A phenylalanine in a loop, with a second phenylalanine right beside it, marks the site on this target, an immunoglobulin-like domain-containing protein from Erysipelotrichales. The binder is a nanobody, and each mutant is compared with the template, the best design so far. All structures and outcomes here are computed, so "better" and "poorer" describe a predicted interface that no experiment has tested.

Target sequence: MIKKKIKLIFLLLFLTLSGCYSFPKNNDNPLGLELTLSDITPTQLVLTCKQSHTNFSNEVTTDLHYWIQKYEDNKWKDLEYITQVFFDETVEYSIPKNGEYYWTLVWSGIYGDLTVGTYRVKKIFKYKDKEYEYYAKFKIE

Starting nanobody: DVQLVESGGGLVQPGGSLRLSCAASESIGKYEPMAWYRQGPGEQRELVAVIINPNDEHYADSVKGRFTISRDNAKNMVYLLMSNLRPEDTAVYYCNRGGVGPWGQGTQVTVSS

Co-folded model of the target and the binder:
Amino acid sequence: MIKKKIKLIFLLLFLTLSGCYSFPKNNDNPLGLELTLSDITPTQLVLTCKQSHTNFSNEVTTDLHYWIQKYEDNKWKDLEYITQVFFDETVEYSIPKNGEYYWTLVWSGIYGDLTVGTYRVKKIFKYKDKEYEYYAKFKIE
Amino acid sequence: DVQLVESGGGLVQPGGSLRLSCAASESIGKYEPMAWYRQGPGEQRELVAVIINPNDEHYADSVKGRFTISRDNAKNMVYLLMSNLRPEDTAVYYCNRGGVGPWGQGTQVTVSS
Repeated sequence: MIKKKIKLIFLLLFLTLSGCYSFPKNNDNPLGLELTLSDITPTQLVLTCKQSHTNFSNEVTTDLHYWIQKYEDNKWKDLEYITQVFFDETVEYSIPKNGEYYWTLVWSGIYGDLTVGTYRVKKIFKYKDKEYEYYAKFKIE
Repeated sequence: DVQLVESGGGLVQPGGSLRLSCAASESIGKYEPMAWYRQGPGEQRELVAVIINPNDEHYADSVKGRFTISRDNAKNMVYLLMSNLRPEDTAVYYCNRGGVGPWGQGTQVTVSS
């Protein structure tokens, strides 16, 4: 289970998909992770997490939990669940040093089909009992 | 709307084997985590196994070496092969999209001593 001890580490990945965000001057990539999104549809996508810098070795982990947020009214809003939802957080997955991990995120059964709009995936990674939030933006057209 | 339907449960003697099946109504994603959970009488639901892709499988300590999770994405199926069953494996077994989305009805496994 993820603890709230260290809450506010915020990193935006600067992919070609960065539409509505300006880069903060003091933001860096503390865990050396690159998040990319591919095969995007209104019901699913593939999330790739690549670790390319590494004093972190196999000590960076995550679980299966993710969030999807929609940009509306000048802010990011969590999508509403259309059913009871359970995210298993009991198994931790290590991000390979100089390697990649992949997840197909299939949300149609929990959020329904996404409508036209700008969205982001949020994922939490853990290192040495600290949590780090990462985001990747996408659009549904 | 993806539905998951579990089957293959039943009554089995200790030491026996069963294969559970999970049929998805729509395509299972290439790297979509698929899992089996179980809930015994009066107990919390607990993870049994997760598979993300072939050779990327995770098991609860209580079943490691006895249970095998597998998937066949072409058939939209996930399987749990249970061997050397014990009375403490008695539970309703649920297939789930790796900790995401709703629960199915489950399939009862009863291991009678």

Numbering is sequential along each chain and follows no antibody scheme. In the starting model, CDR1 lies along the target strand around Thr104, CDR2 meets the target's Tyr93 and Tyr101, and CDR3 and the framework hold the target loop bearing Phe86 and Phe87.

## G29N

Problem: What happens when G29N gives a CDR1 glycine a side chain?

Solution: The mutant ranks far lower. Gly29 only grazes the target's Thr104, yet with asparagine there the nanobody cannot be placed reliably. The loop may need glycine's small size or unusual backbone angles.

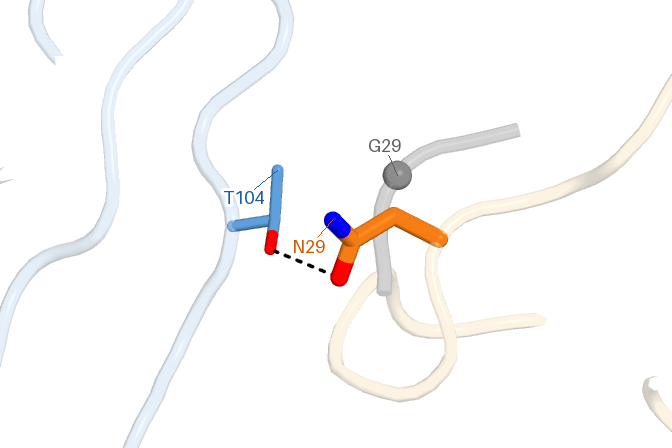
G29N near target Thr104, with the old side chain in gray, the new one in orange and target residues in blue. Each close-up shows one of several predicted models, with close polar atoms joined by dashes; the description keeps to bonds found in a majority of the models.

## K30S

Problem: How does shortening the next CDR1 residue with K30S work out?

Solution: Computed binding goes down. Lysine and serine both just brush the target's Thr104, so the contacts do not explain the loss.

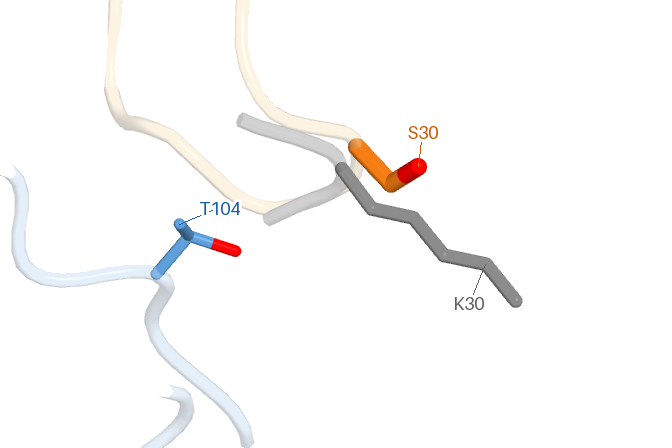
K30S beside target Thr104.

## Y31F and V100T

Problem: What if Y31F removes a hydroxyl from CDR1 while V100T adds one to CDR3?

Solution: The mutant ranks about the same, and the template stays. Phe31 keeps tyrosine's contacts with the target's Val46, Tyr102 and Trp103, and its backbone still hydrogen-bonds to Thr104, though packing there fades. Thr100 retains the target's Phe87 and Ile110 but loses Tyr66 and a backbone bond to Phe86. The Tyr31 hydroxyl appears dispensable, at least in this pairing.

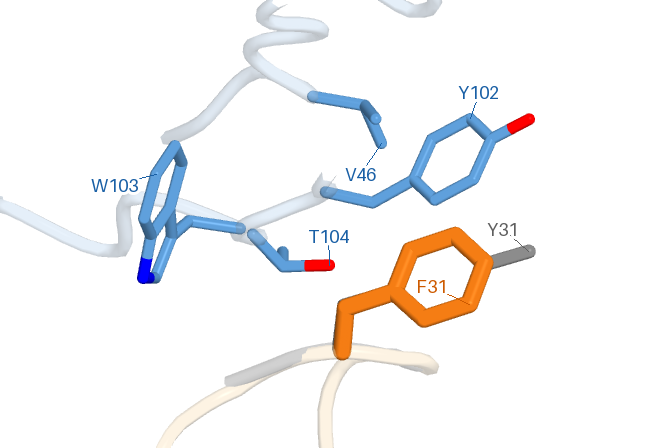
Y31F among target Val46, Tyr102, Trp103 and Thr104.

## D56E and R97Y

Problem: How does the nanobody fare with D56E in CDR2 and R97Y in CDR3?

Solution: It is a much poorer predicted binder. In the template, Asp56 hydrogen-bonds to the target's Tyr101 and Arg97 rests against the target's Val106, but the mutant has no dependable pose. Either the longer acid or the rigid ring could fit badly.

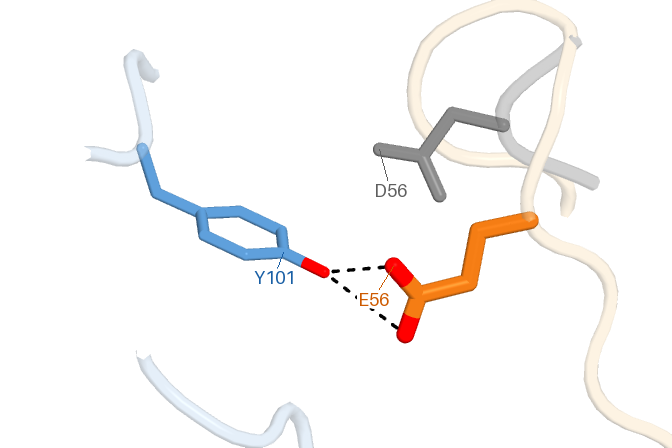
D56E next to target Tyr101.

## P33K and G99A

Problem: What comes of combining P33K in CDR1 with G99A in CDR3?

Solution: Computed binding drops sharply. Pro33 normally sits against the target's Leu64, and Gly99 bonds backbone to backbone with the target's Phe87. The mutant yields no convincing complex, perhaps because of a charge beside leucine, a methyl crowding the paired backbones, or both.

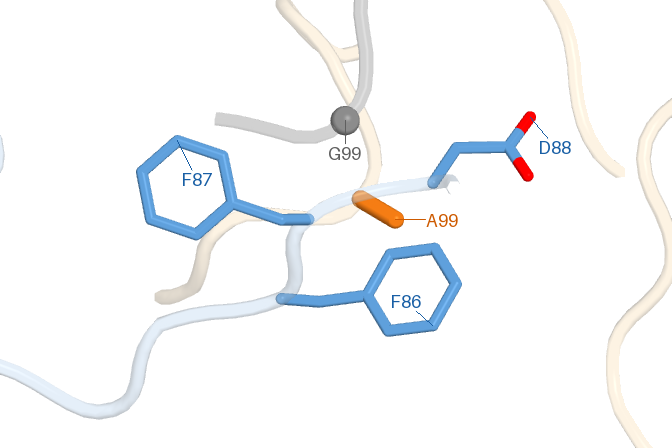
G99A laid onto the template's pose, with target Phe86, Phe87 and Asp88.

## P102G

Problem: What does P102G do at the end of CDR3?

Solution: The mutant is a better predicted binder and becomes the template. Pro102 leans on the target's Thr83, whereas Gly102 only skims Gln84. Nearby, the binder's Gly101 now makes a backbone hydrogen bond to target Gln84, and Gly99 pairs with target Phe86 in place of Phe87. Removing the rigid proline plausibly lets CDR3 settle along the target loop.

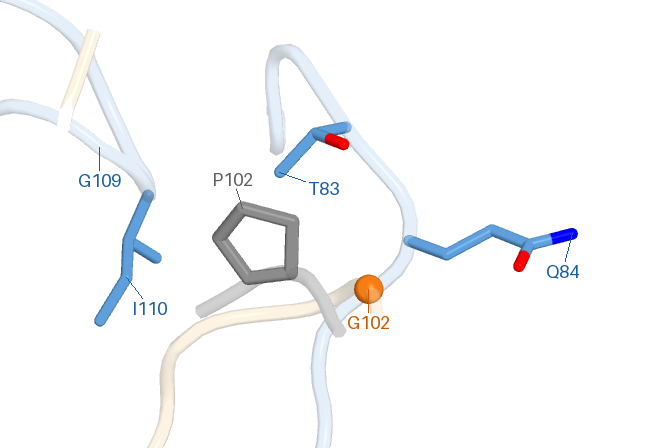
P102G with target Thr83, Gln84, Gly109 and Ile110.

## R97I and G101R

Problem: What if R97I and G101R move an arginine along CDR3?

Solution: The mutant ranks worse. Ile97 loses arginine's light touch on the target's Val106. Arg101 lies against that valine but lacks glycine's backbone bond to target Gln84, and the bond from Gly99 to target Phe86 also goes. New nonpolar contacts with the target's Val91 and Phe87 apparently cannot replace the backbone pairing.

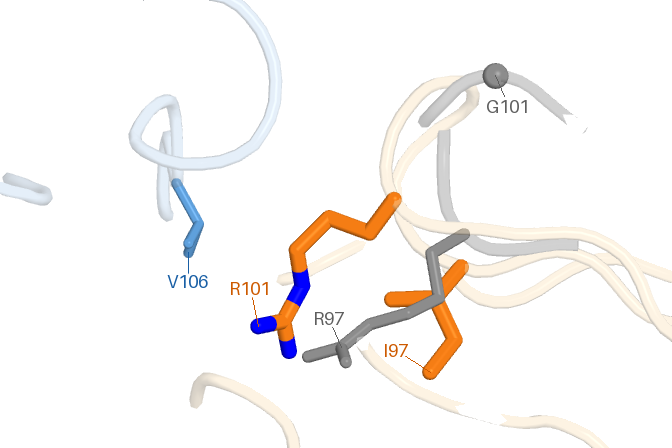
G101R and R97I near target Val106, with the old binder laid onto the new pose.

## P33S and G99R

Problem: How do P33S in CDR1 and G99R in CDR3 perform together?

Solution: The mutant is predicted to bind far more weakly. Ser33 still meets the target's Leu64. Arg99 trades glycine's backbone bond with target Phe86 for a bond to the Val106 backbone and contact with Ile110. The binder's Val100 picks up the Phe86 bond, but its Trp103 loses hold of that ring. That loss may matter, though neither mutation can be blamed alone.

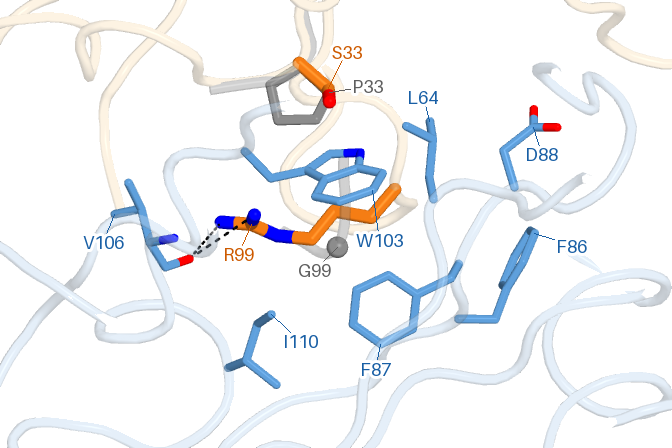
G99R and P33S with target Leu64, Phe86, Val106 and Ile110, the old binder laid onto the new pose.

## E32Q and N53D

Problem: What happens when E32Q removes a negative charge from CDR1 and N53D adds one to CDR2?

Solution: The mutant ranks far worse. In the template, Glu32 lies against the target's Val106 and Asn53 has no lasting partner. The mutant's placement is too uncertain to show which change does the damage.

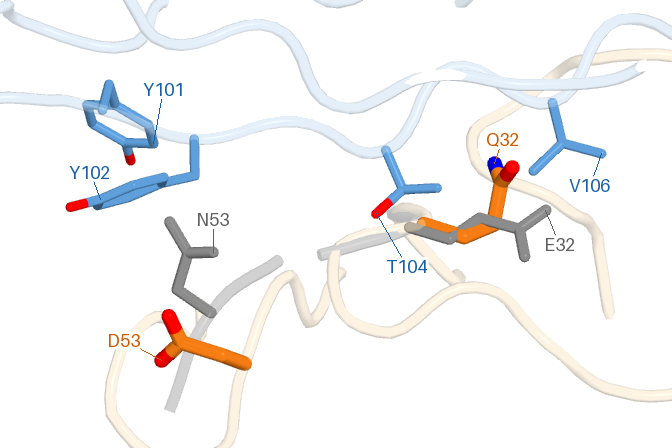
E32Q and N53D with target Tyr101, Tyr102, Thr104 and Val106.

## N53G

Problem: What is the effect of removing that CDR2 side chain with N53G?

Solution: Computed binding holds roughly level, and the template is kept. Neither asparagine nor glycine engages the target steadily. Elsewhere, gains at the target's Thr104, Phe86 and Phe87 accompany a loss at Val46, and may simply balance it.

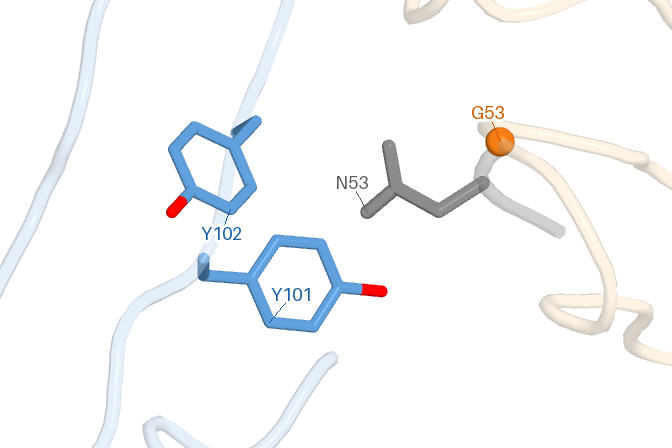
N53G with target Tyr101 and Tyr102.

## Y31D

Problem: How does Y31D, a small acid in place of a CDR1 ring, turn out?

Solution: Computed binding falls steeply. Tyr31 nestles among the target's Val46, Tyr102 and Trp103 and bonds through its backbone to Thr104, while Asp31 manages only a glancing contact with Thr104. Since phenylalanine is tolerated here, the aromatic ring is probably what counts.

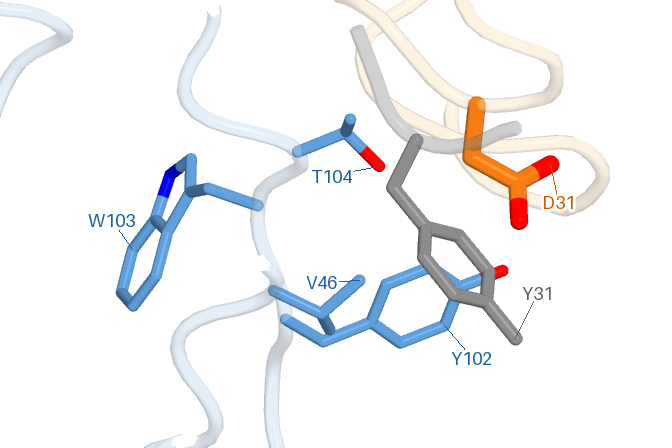
Y31D amid target Val46, Tyr102, Trp103 and Thr104.

## N53S and G98A

Problem: What results from N53S in CDR2 together with G98A in CDR3?

Solution: The mutant is predicted to bind more tightly, and both mutations join P102G in the template. Ser53, like asparagine, has no stable contact. Gly98 brushes only the target's Phe86, while Ala98 also reaches lightly toward Leu64, Phe87 and Ile110. Framework Leu47 gains contact with target Asp88. The new methyl may suit its nonpolar surroundings, but neither mutation is tested alone.

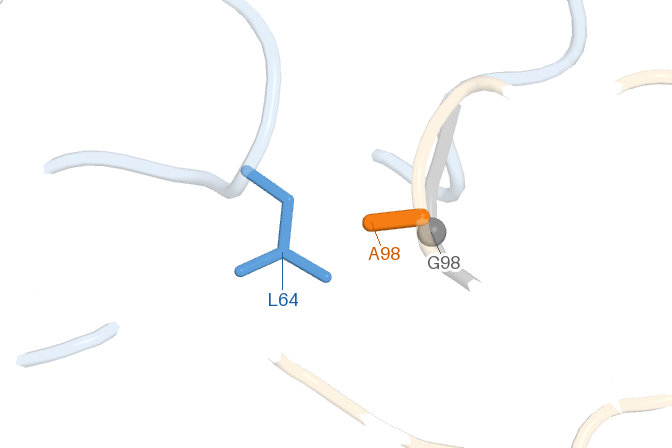
G98A near target Leu64.

## E32Q

Problem: What does E32Q do by itself in CDR1?

Solution: The mutant is a far poorer predicted binder. Glu32 rests on the target's Val106, whereas glutamine leaves no trustworthy pose, so this mutation could account for the earlier result with N53D. The two side chains are similar in shape, which points to charge, although contact with a valine does not explain why.

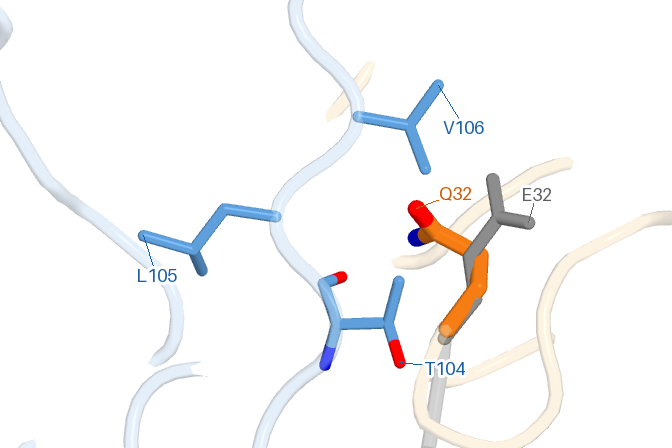
E32Q laid onto the template's pose, with target Thr104, Leu105 and Val106.

## G29S

Problem: How does CDR1 respond to the small side chain of G29S?

Solution: The mutant ranks much lower. Where glycine hardly meets the target's Thr104, serine presses against it and hydrogen-bonds to target Gln44. These added contacts do not explain the drop, which, as with asparagine, may reflect a loop shape that depends on glycine.

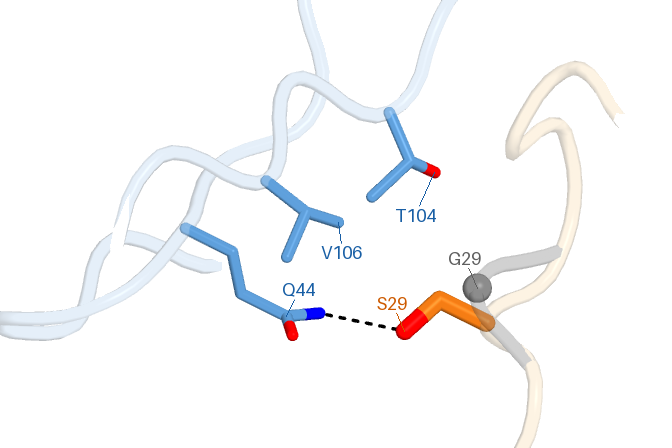
G29S with target Gln44, Thr104 and Val106.

## G29F and E57P

Problem: What about G29F in CDR1, paired with E57P in CDR2?

Solution: Computed binding goes far down. Phe29 spreads over the target's Gln44, Thr104 and Val106, but the binder's Tyr31 loses target Val46. Position 57 has no regular partner before or after. The proline could contribute, though the result matches the other replacements of Gly29.

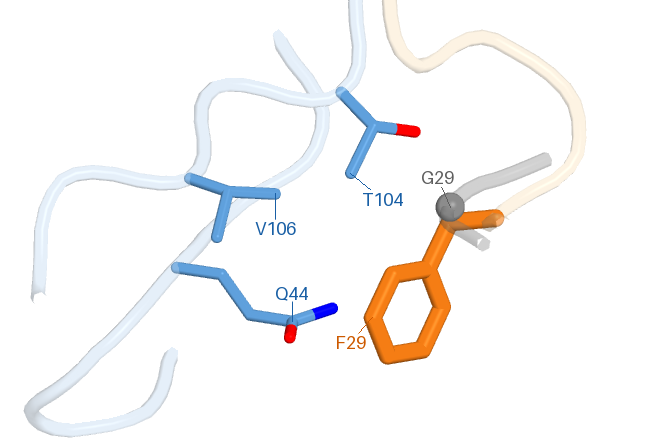
G29F against target Gln44, Thr104 and Val106.

## What this target wants

The best design carries N53S, G98A and P102G. It ranks far higher than the start, and its predicted interface is moderately confident.

Final nanobody: DVQLVESGGGLVQPGGSLRLSCAASESIGKYEPMAWYRQGPGEQRELVAVIISPNDEHYADSVKGRFTISRDNAKNMVYLLMSNLRPEDTAVYYCNRAGVGGWGQGTQVTVSS

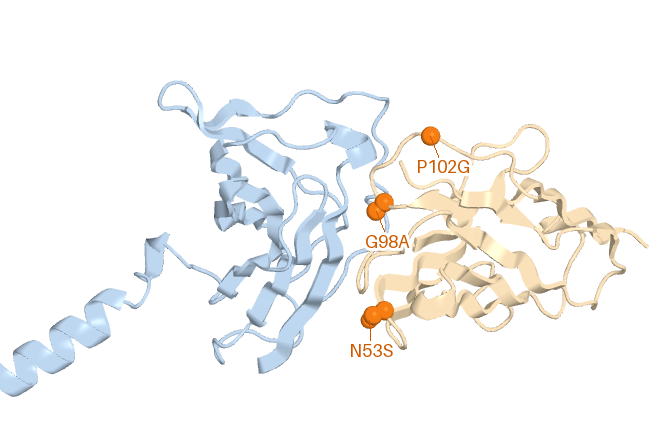
The final complex, with the target in pale blue, the binder in pale orange and side chains that differ from the start as orange spheres.

Along the target strand, the predictions favor a binder with an aromatic ring at 31, glutamate at 32 and glycine at 29, and they prefer lysine to serine at 30. The best design also keeps Pro33 against target Leu64, while its Ile52, Asp56 and His58 cover the target's Val91, Tyr93 and Tyr101, though none of these is tested alone. Binder position 53 accepts small, neutral residues.

At the target's Phe86 loop, the predictions favor backbone pairing through the binder's Gly99 and Gly101, with glycine at 102 and, alongside Ser53, alanine at 98. Framework Tyr37 and Trp103 supply aromatic contacts to the target's Phe86 ring.

They disfavor an acid at binder position 31, glutamine at 32, and the mutants that put side chains at 29, 99 or 101, even when those side chains make new contacts.